# Side-chain replacements in a nanobody against a bacterial isomerase

The target is a bacterial 1-(5-phosphoribosyl)-5-[(5-phosphoribosylamino)methylideneamino] imidazole-4-carboxamide isomerase.

Target sequence: MLILPAIDLIDGRTVRLSQGDYDRKTDYGLDPVEVARGFEAEGAEWLHVVDLDGAKAGSPQNLAVLRAIAQATDLRIEFGGGLRDTAAIEAALNAGAARVVLGSRLAQDLEFAEEVFSRYGERVVAGIDTRNGLVAVHGWLDTGEMRGTELARRLQALGCRRVITTDIAKDGSLEGPDLQGLIDMADAVSIPVIASGGVSNLADLKALKALPAPGVEGVITGKALYEGRFTLAEALAV

Starting nanobody, numbered sequentially along the chain: QVQLVESGGGLVQVGGSLRLSCVVSGSSFVIAIIGWYRQAPGKRREMVADIAMEGFTDYAGSVKGRFTISRDNAKKTSYLQMNNVKPEDTGVYYCRLRRAGDYWGQGTQVTVSS

The predicted pose of the binder on its target:
């Protein structure tokens, strides 16, 4: 099972995962390049990078940081946040991302989804955020609610090659992953599924590895690493 | 090659204060879990405090409220601020770096005089 350590970016710095005061001289967040080098030294092969400024703005805001990480390490980087058109996708790939993560635009515009899957293939990953199994985005073509598994089936039919599924209620929590939701997603599609949200300890990683869901290829971990619930080396050894 | 060098130990009076330092070289410091452990004569080495990447801390119950662990990523240094020390705080204090391996310093002696 692949372990993808996460770096979330605000103002060009790694975001603190819990509420805390910033020391203006020492604590605007961690240096993302030093964090990436540390993860590489621990044996990471992939890095999950989220441009939170980009997600808020609707366009990438931290491409300079992405480029710096790509220049400083040999990590394969998946990058997301604010990638809403092919110009933004190209900018992230040119900055050094091995693949990009697209979110709500794929659910909102299936013609766009088909175009990017056809053009970029494996270099585009669909990010599907759910709450209680329902897709957590606006602007659906249908007027009803859609299950994350149904969106994944539709995107696969349009050429999607990989899905990251996030339970929003568990994202940034230490309450454990949604194991049944991951089984359901892996059953719904034949493309690789990457788990996101809720990992709190090594037992959760062992449970994910033991799932009767071979389509779950990996897991993104952030808060648990940053809070010291385990080291990356310990996670990789599971 | 990873090296941990503790300093700042010595003699301190009961109720006094002492600050220990651990300088780390040869390793990425920012992603490591840094700990302080202590060993009194004839006793097992015990955890005193841990600090994670974003400054999340954990303390042994016997030192909580009296000791403060901190880290300076730019200097690759961890500090243990010991306040209101007690005779039972006497021992050799070890810095621990936990990452791809488990690394220990050689220790620094703290002696609390009554």
């Amino acid at each position: 099972m692949l372990i993808l350590p996460a770096i979330d970016l605000i103002d060009g710095r790694t975001v603190r995962l819990s509420q805390g005061d910033y020391d203006r001289k020492t604590d605007y967040g961690l240096d993302p390049v030093e964090v990436a080098r540390g993860f590489e030294a621990e044996g990471a092969e992939w890095l999950h990078v989220v441009d939170l400024d980009g997600a808020k703005a609707g366009s990438p805001q931290n491409l300079a940081v992405l480029r710096a990480i790509a220049q400083a390490t040999d990590l394969r980087i998946e990058f997301g946040g604010g990638l809403r058109d092919t110009a933004a996708i190209e900018a992230a790939l040119n900055a050094g991302a091995a693949r990009v993560v697209l979110g709500s635009r794929l659910a909102q515009d299936l013609e766009f989804a088909e175009e990017v899957f056809s053009r970029y293939g494996e270099r585009v990953v669909a990010g599907i955020d759910t709450r209680n199994g329902l897709v957590a985005v606006h602007g659906w073509l249908d007027t009803g609610e859609m299950r994350g598994t149904e969106l994944a089936r539709r995107l696969q039919a349009l050429g999607c090659r990989r899905v990251i599924t996030t339970d929003i209620a568990k994202d940034g929590s230490l309450e454990g992953p949604d194991l049944q939701g991951l089984i359901d997603m892996a059953d719904a599609v034949s493309i690789p599924v990457i788990a996101s949200g809720g990992v709190s300890n090594l037992a959760d990683l062992k449970a994910l590895k033991a799932l009767p869901a071979p389509g779950v290829e990996g897991v993104i971990t952030g808060k648990a690493l940053y809070e010291g619930r385990f080291t990356l080396a310990e996670a990789l050894a599971v | 090659q990873v090296q941990l060098v503790e300093s700042g130990g010595g003699l301190v009076q009961v109720g006094g204060s002492l600050r220990l330092s651990c300088v780390v070289s040869g390793s990425s410091f920012v992603i490591a879990i840094i700990g302080w452990y202590r060993q009194a004569p004839g006793k097992r080495r015990e955890m005193v405090a841990d600090i994670a990447m974003e400054g999340f801390t954990d303390y042994a119950g016997s030192v909580k409220g009296r000791f403060t662990i901190s880290r300076d990523n730019a200097k690759k240094t961890s500090y243990l601020q010991m306040n209101n020390v007690k005779p039972e705080d006497t021992g050799v204090y070890y810095c621990r770096l936990r990452r791809a391996g488990d690394y220990w310093g050689q220790g620094t002696q703290v002696t609390v005089s009554s």

All structures and effects on binding described here are computed predictions, not measurements.

## 1. Ile33Leu

Leucine replaces Ile33 in the binder's CDR1 loop, which rests against target Gly228 and Thr231. Predicted binding is greatly reduced, so the starting sequence remains the reference, the best design so far. The nanobody can no longer be placed reliably on the target. Since the two side chains are the same size, the position of the branch probably matters.

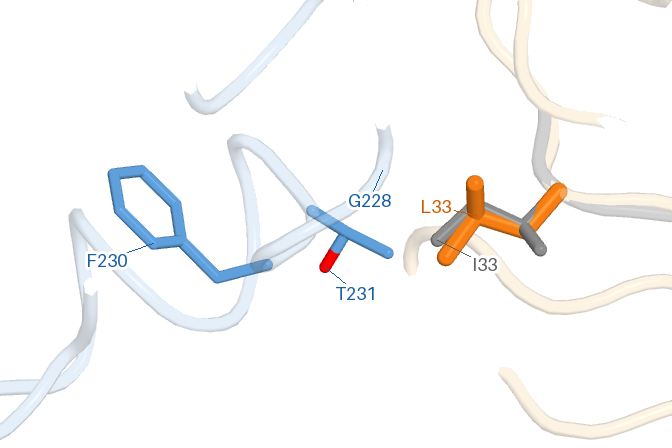
Ile33Leu beside target Gly228, Phe230 and Thr231, with the old side chain gray, the new one orange and target residues blue. Only one of the repeated predictions is pictured each time, with dashes for its possible hydrogen bonds; a bond that most other predictions lack is treated as absent in the text.

## 2. Ala52Phe

Binder Ala52, in CDR2, touches target Glu227 and becomes phenylalanine. The replacement sharply reduces predicted binding and is dropped. No dependable model of the complex emerges, but a plausible explanation is that a rigid ring cannot fit where a methyl group sat.

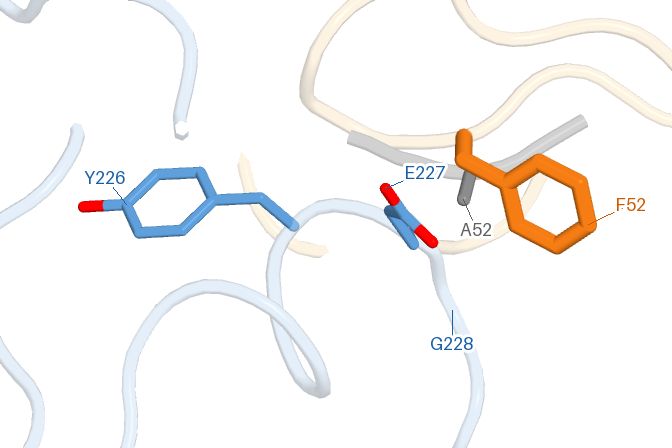
Ala52Phe with target Tyr226, Glu227 and Gly228.

## 3. Ile31Val

In CDR1, binder Ile31 lies against Val35, Gly38, Phe39 and Glu42 on a target helix. Shortening it to valine leaves predicted binding essentially unchanged, and the reference keeps isoleucine. Valine reaches the same residues, suggesting that the extra carbon adds little. A backbone hydrogen bond between binder Met53 and target Tyr226 disappears without evident cost.

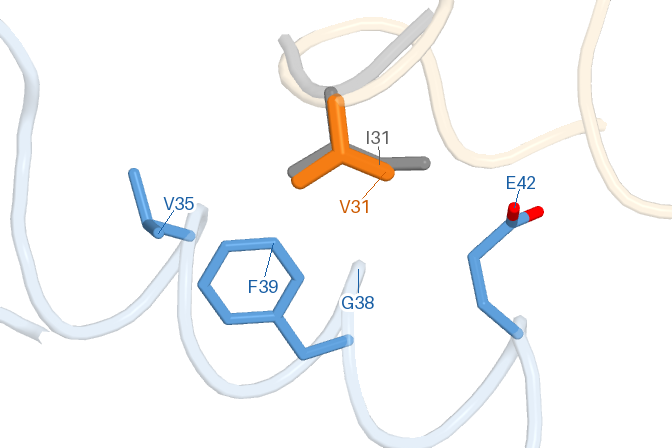
Ile31Val against target Val35, Gly38, Phe39 and Glu42.

## 4. Arg99Ser

Serine replaces binder Arg99, a CDR3 residue that forms a salt bridge with target Glu42. Predicted binding improves, and this design becomes the reference.

Serine only grazes target Glu42, Thr231 and Ala233. Binder Glu54 gains contact with target Tyr28, while binder Val30 leaves target Leu30. Backbone hydrogen bonds from binder Met53 and Ala100 to target Tyr226 and Glu42, respectively, are also lost. These contacts do not readily explain the gain; perhaps accommodating a long side chain here costs more than the salt bridge returns.

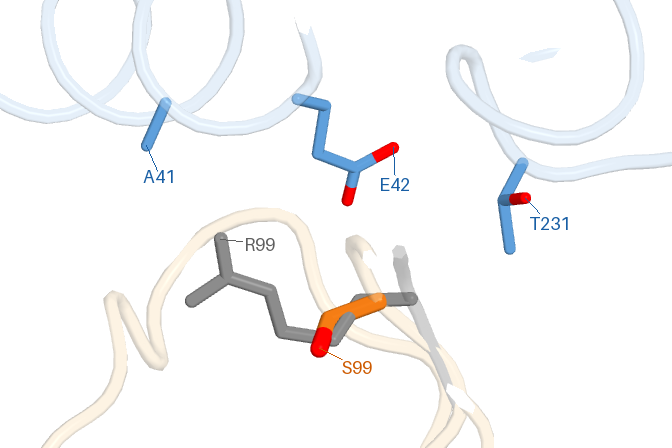
Arg99Ser near target Ala41, Glu42 and Thr231.

## 5. Ile31Met

Binder Ile31, still touching target Val35, Gly38, Phe39 and Glu42, becomes methionine. Predicted binding is reduced, and the reference stands. Methionine misses Glu42, and neighboring binder Val30 loses target Val35. A flexible, unbranched chain may fit this helix less well than a compact one branched near the backbone.

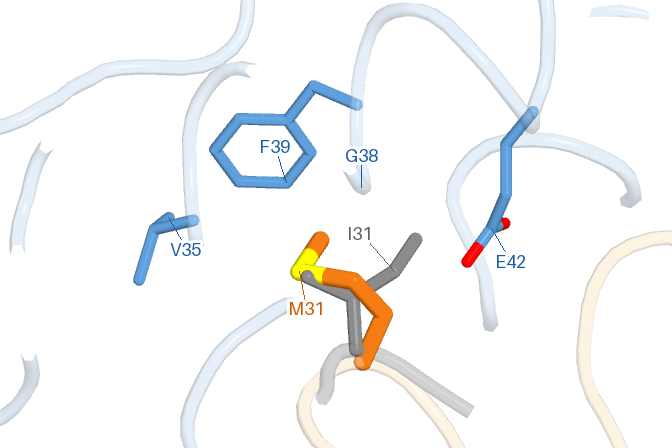
Ile31Met with target Val35, Gly38, Phe39 and Glu42.

## 6. Arg98His

In CDR3, binder Arg98 makes a salt bridge with target Glu234. With histidine in its place, predicted binding falls, so arginine stays. Histidine touches target Thr231 and hydrogen-bonds to Glu234, while binder Ala100 trades packing against target Glu42 for a backbone hydrogen bond. Being mostly neutral, histidine probably cannot match arginine's attraction to the carboxylate.

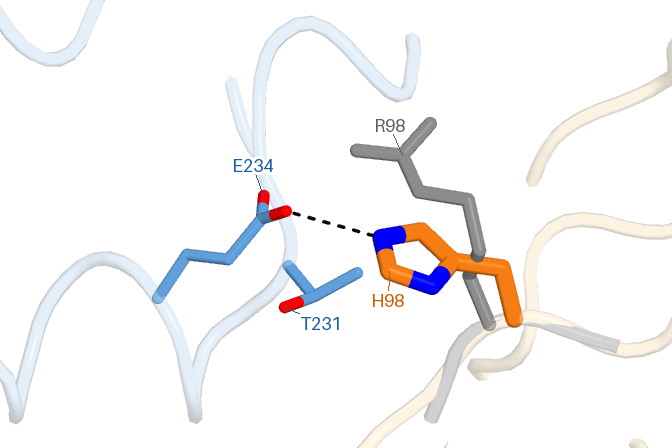
Arg98His beside target Thr231 and Glu234.

## 7. Arg98Phe

Phenylalanine replaces binder Arg98, the partner of target Glu234. The result is a large reduction in predicted binding, and the design is set aside. The modelled complex is too uncertain to read contacts from. A bulky ring offering neither charge nor a hydrogen-bond donor is likely a poor neighbor for glutamate.

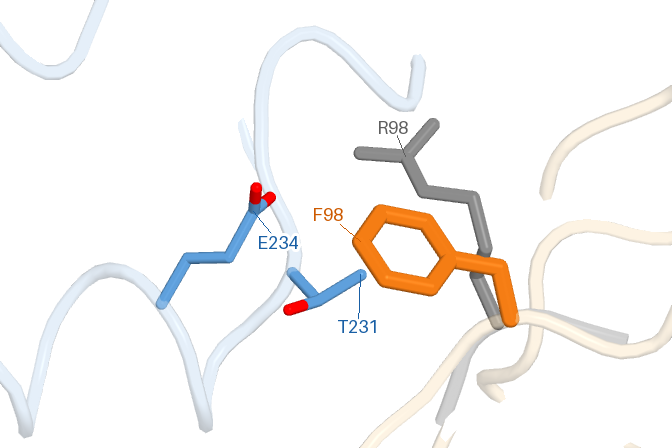
Arg98Phe with target Thr231 and Glu234.

## 8. Ser99Tyr

Binder Ser99, in faint contact with target Glu42, Thr231 and Ala233, becomes tyrosine. This reduces predicted binding, and serine is retained. The ring lies against target Gly38 and Glu42. Binder Ala100 exchanges its packing against Glu42 for a backbone hydrogen bond, and binder Val30 loses target Val35. The added bulk may nudge neighboring loops out of position.

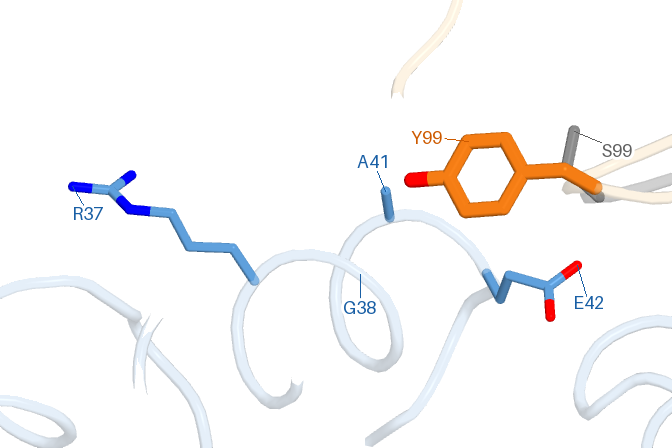
Ser99Tyr near target Arg37, Gly38, Ala41 and Glu42.

## 9. Glu54Phe

In CDR2, binder Glu54 touches target Tyr28, Tyr226 and Glu227, which puts two negative charges close together. Replacing it with phenylalanine improves predicted binding, and the new reference carries both Arg99Ser and Glu54Phe.

The ring settles among target Thr14, Val15, Arg16, Leu30 and Tyr226, and binder Val30 regains target Leu30. Burying nonpolar surface and removing the repulsion could both help, although this design cannot separate the two effects.

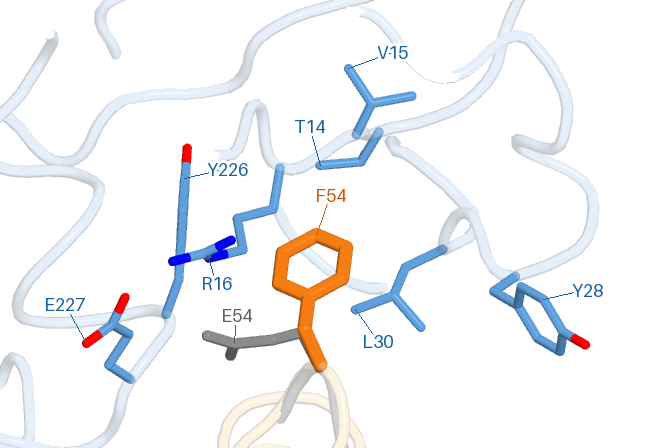
Glu54Phe among target Thr14, Val15, Arg16, Tyr28, Leu30, Tyr226 and Glu227.

## 10. Ile31Thr

Threonine replaces binder Ile31 where it meets target Val35, Gly38, Phe39 and Glu42. Predicted binding is improved, and Ile31Thr joins the reference.

Threonine preserves the packing against Val35, Gly38 and Phe39 and hydrogen-bonds to Glu42. Binder Met53 gains contact with target Phe39, while binder Ala100 loses its packing against Glu42. Threonine is shaped much like valine, which made no difference in an earlier reference, so its hydroxyl is the likely source of the gain.

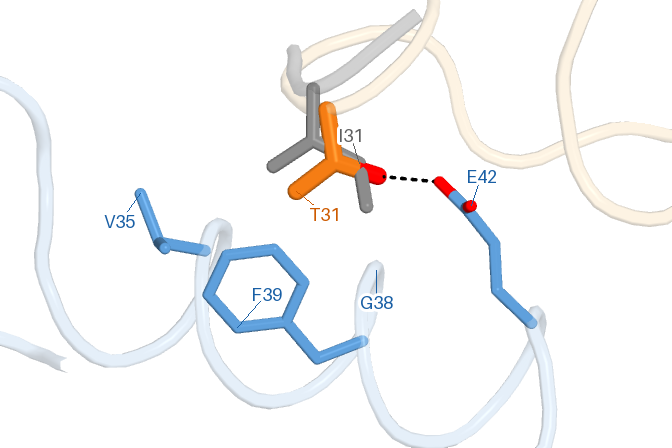
Ile31Thr against target Val35, Gly38, Phe39 and Glu42.

## 11. Arg98Leu

Binder Arg98, still paired with target Glu234, becomes leucine. Predicted binding declines, leaving the reference as it is. Leucine leans on target Thr231, but that packing apparently cannot compensate for the missing salt bridge.

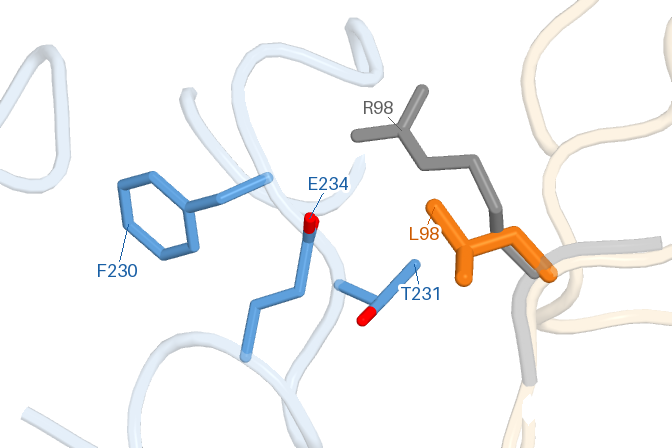
Arg98Leu beside target Phe230, Thr231 and Glu234.

## 12. Arg98Ala

Alanine takes the place of binder Arg98, which reaches across to target Glu234. This design has reduced predicted binding and is not kept. Alanine merely brushes target Thr231. Because so small a residue is unlikely to clash, the loss suggests that arginine itself contributes something useful.

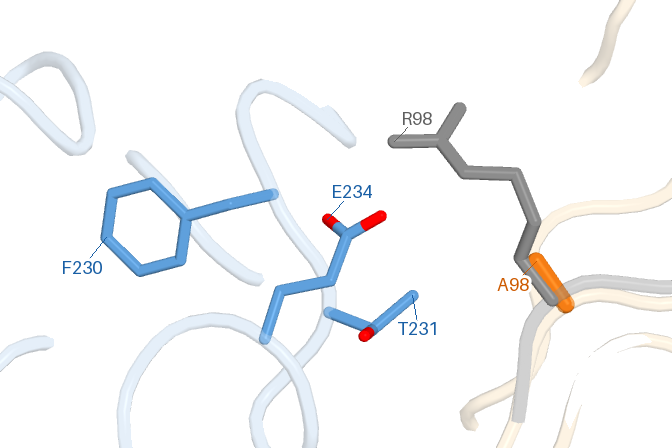
Arg98Ala with target Phe230, Thr231 and Glu234.

## 13. Ala52Met

Binder Ala52, next to target Glu227, is lengthened to methionine. Predicted binding drops, and alanine remains. Methionine touches both Glu227 and Gly228 of the target, yet probably crowds a tight space. Its flexibility may explain why the penalty is milder than phenylalanine's.

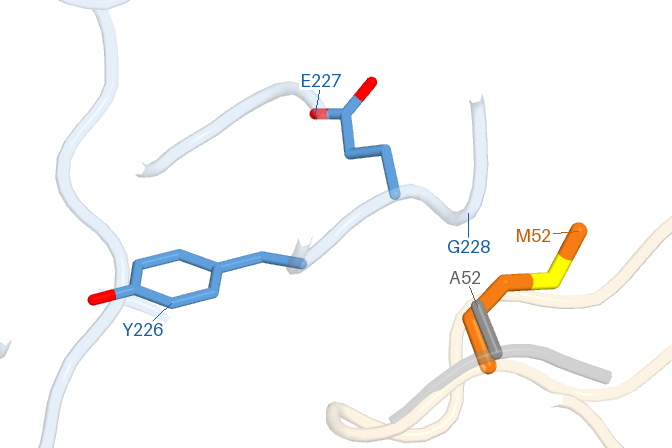
Ala52Met near target Tyr226, Glu227 and Gly228.

## 14. Arg98Ser

Serine replaces binder Arg98 opposite its salt-bridge partner, target Glu234. Predicted binding is lower than for the reference, which is retained. Serine makes only glancing contact with target Thr231, although binder Ala100 again meets target Glu42. The hydroxyl appears to sit too close to the backbone to reach Glu234.

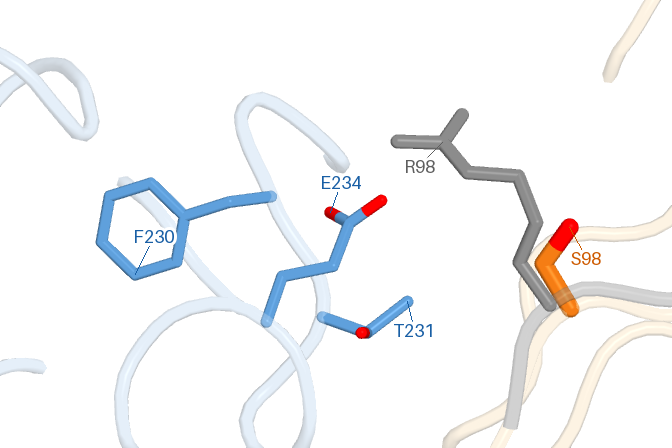
Arg98Ser beside target Phe230, Thr231 and Glu234.

## 15. Arg98Asn

Binder Arg98, whose charge pairs with target Glu234, becomes asparagine. The replacement reduces predicted binding and is discarded. Asparagine does hydrogen-bond to Glu234, and binder Ala100 regains contact with target Glu42. As with histidine, a neutral hydrogen bond seems an incomplete substitute for a charge pair.

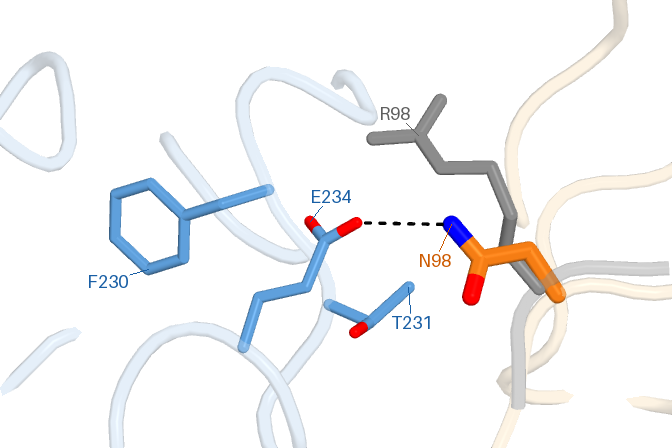
Arg98Asn with target Phe230, Thr231 and Glu234.

## 16. Ser99Leu

Leucine replaces binder Ser99, which skims target Glu42, Thr231 and Ala233. Predicted binding is reduced, so serine stays. Leucine sits against Glu42, placing nonpolar bulk beside a charged residue. Together with arginine and tyrosine, it suggests that larger side chains are harder to accommodate here.

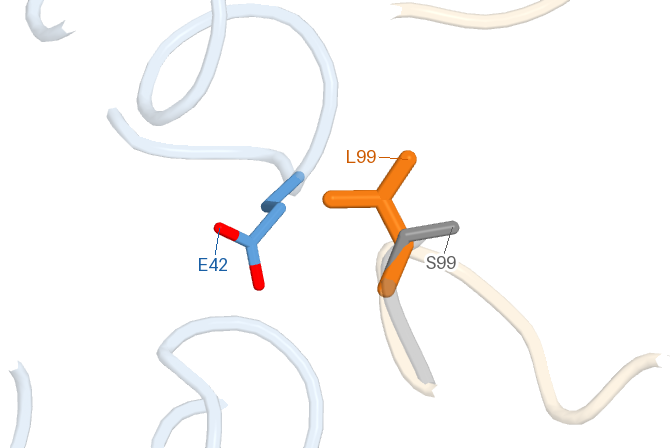
Ser99Leu next to target Glu42.

## What this target wants from a binder

The best design is design 10, which combines Ile31Thr, Glu54Phe and Arg99Ser. Its predicted binding is greatly improved over the start, and its interface is modelled with confidence.

Final sequence: QVQLVESGGGLVQVGGSLRLSCVVSGSSFVTAIIGWYRQAPGKRREMVADIAMFGFTDYAGSVKGRFTISRDNAKKTSYLQMNNVKPEDTGVYYCRLRSAGDYWGQGTQVTVSS

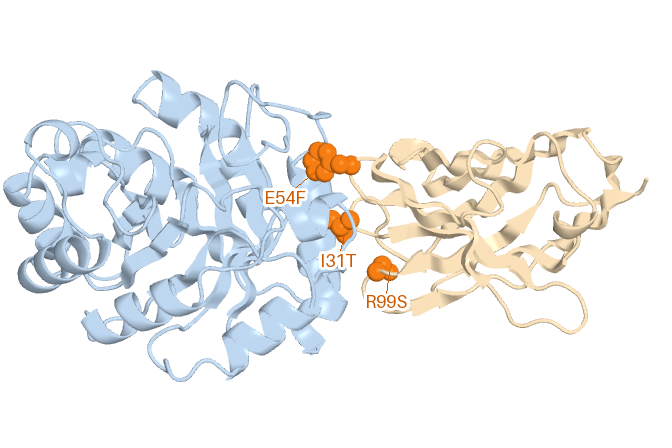
The whole final complex, with the target pale blue, the binder pale orange and the side chains changed from the start as orange spheres.

The predictions favor nonpolar packing supported by well-placed polar groups. Binder Val30 and Met53 cover target Leu30 and Val35, with Met53 extending to Phe39, Leu225 and Tyr226. At binder position 54, an aromatic ring is preferred to glutamate for the target patch formed by Thr14, Val15, Arg16, Tyr28, Leu30 and Tyr226. Binder Phe56 lies against target Arg16 and Glu227, though like Val30 and Met53 it is never varied.

Two target glutamates appear to want different partners. Glu42 is best served by the compact, branched hydrogen-bond donor Thr31 of the binder. Glu234 favors the long, positively charged binder Arg98, which outperforms every replacement tried.

Elsewhere on the binder, the predictions favor isoleucine over leucine at 33, little alanine at 52 and small, polar serine at 99. They argue against removing the charge at 98, placing a negative charge at 54, or adding bulk at 52 or 99, even when the larger residue makes new contacts.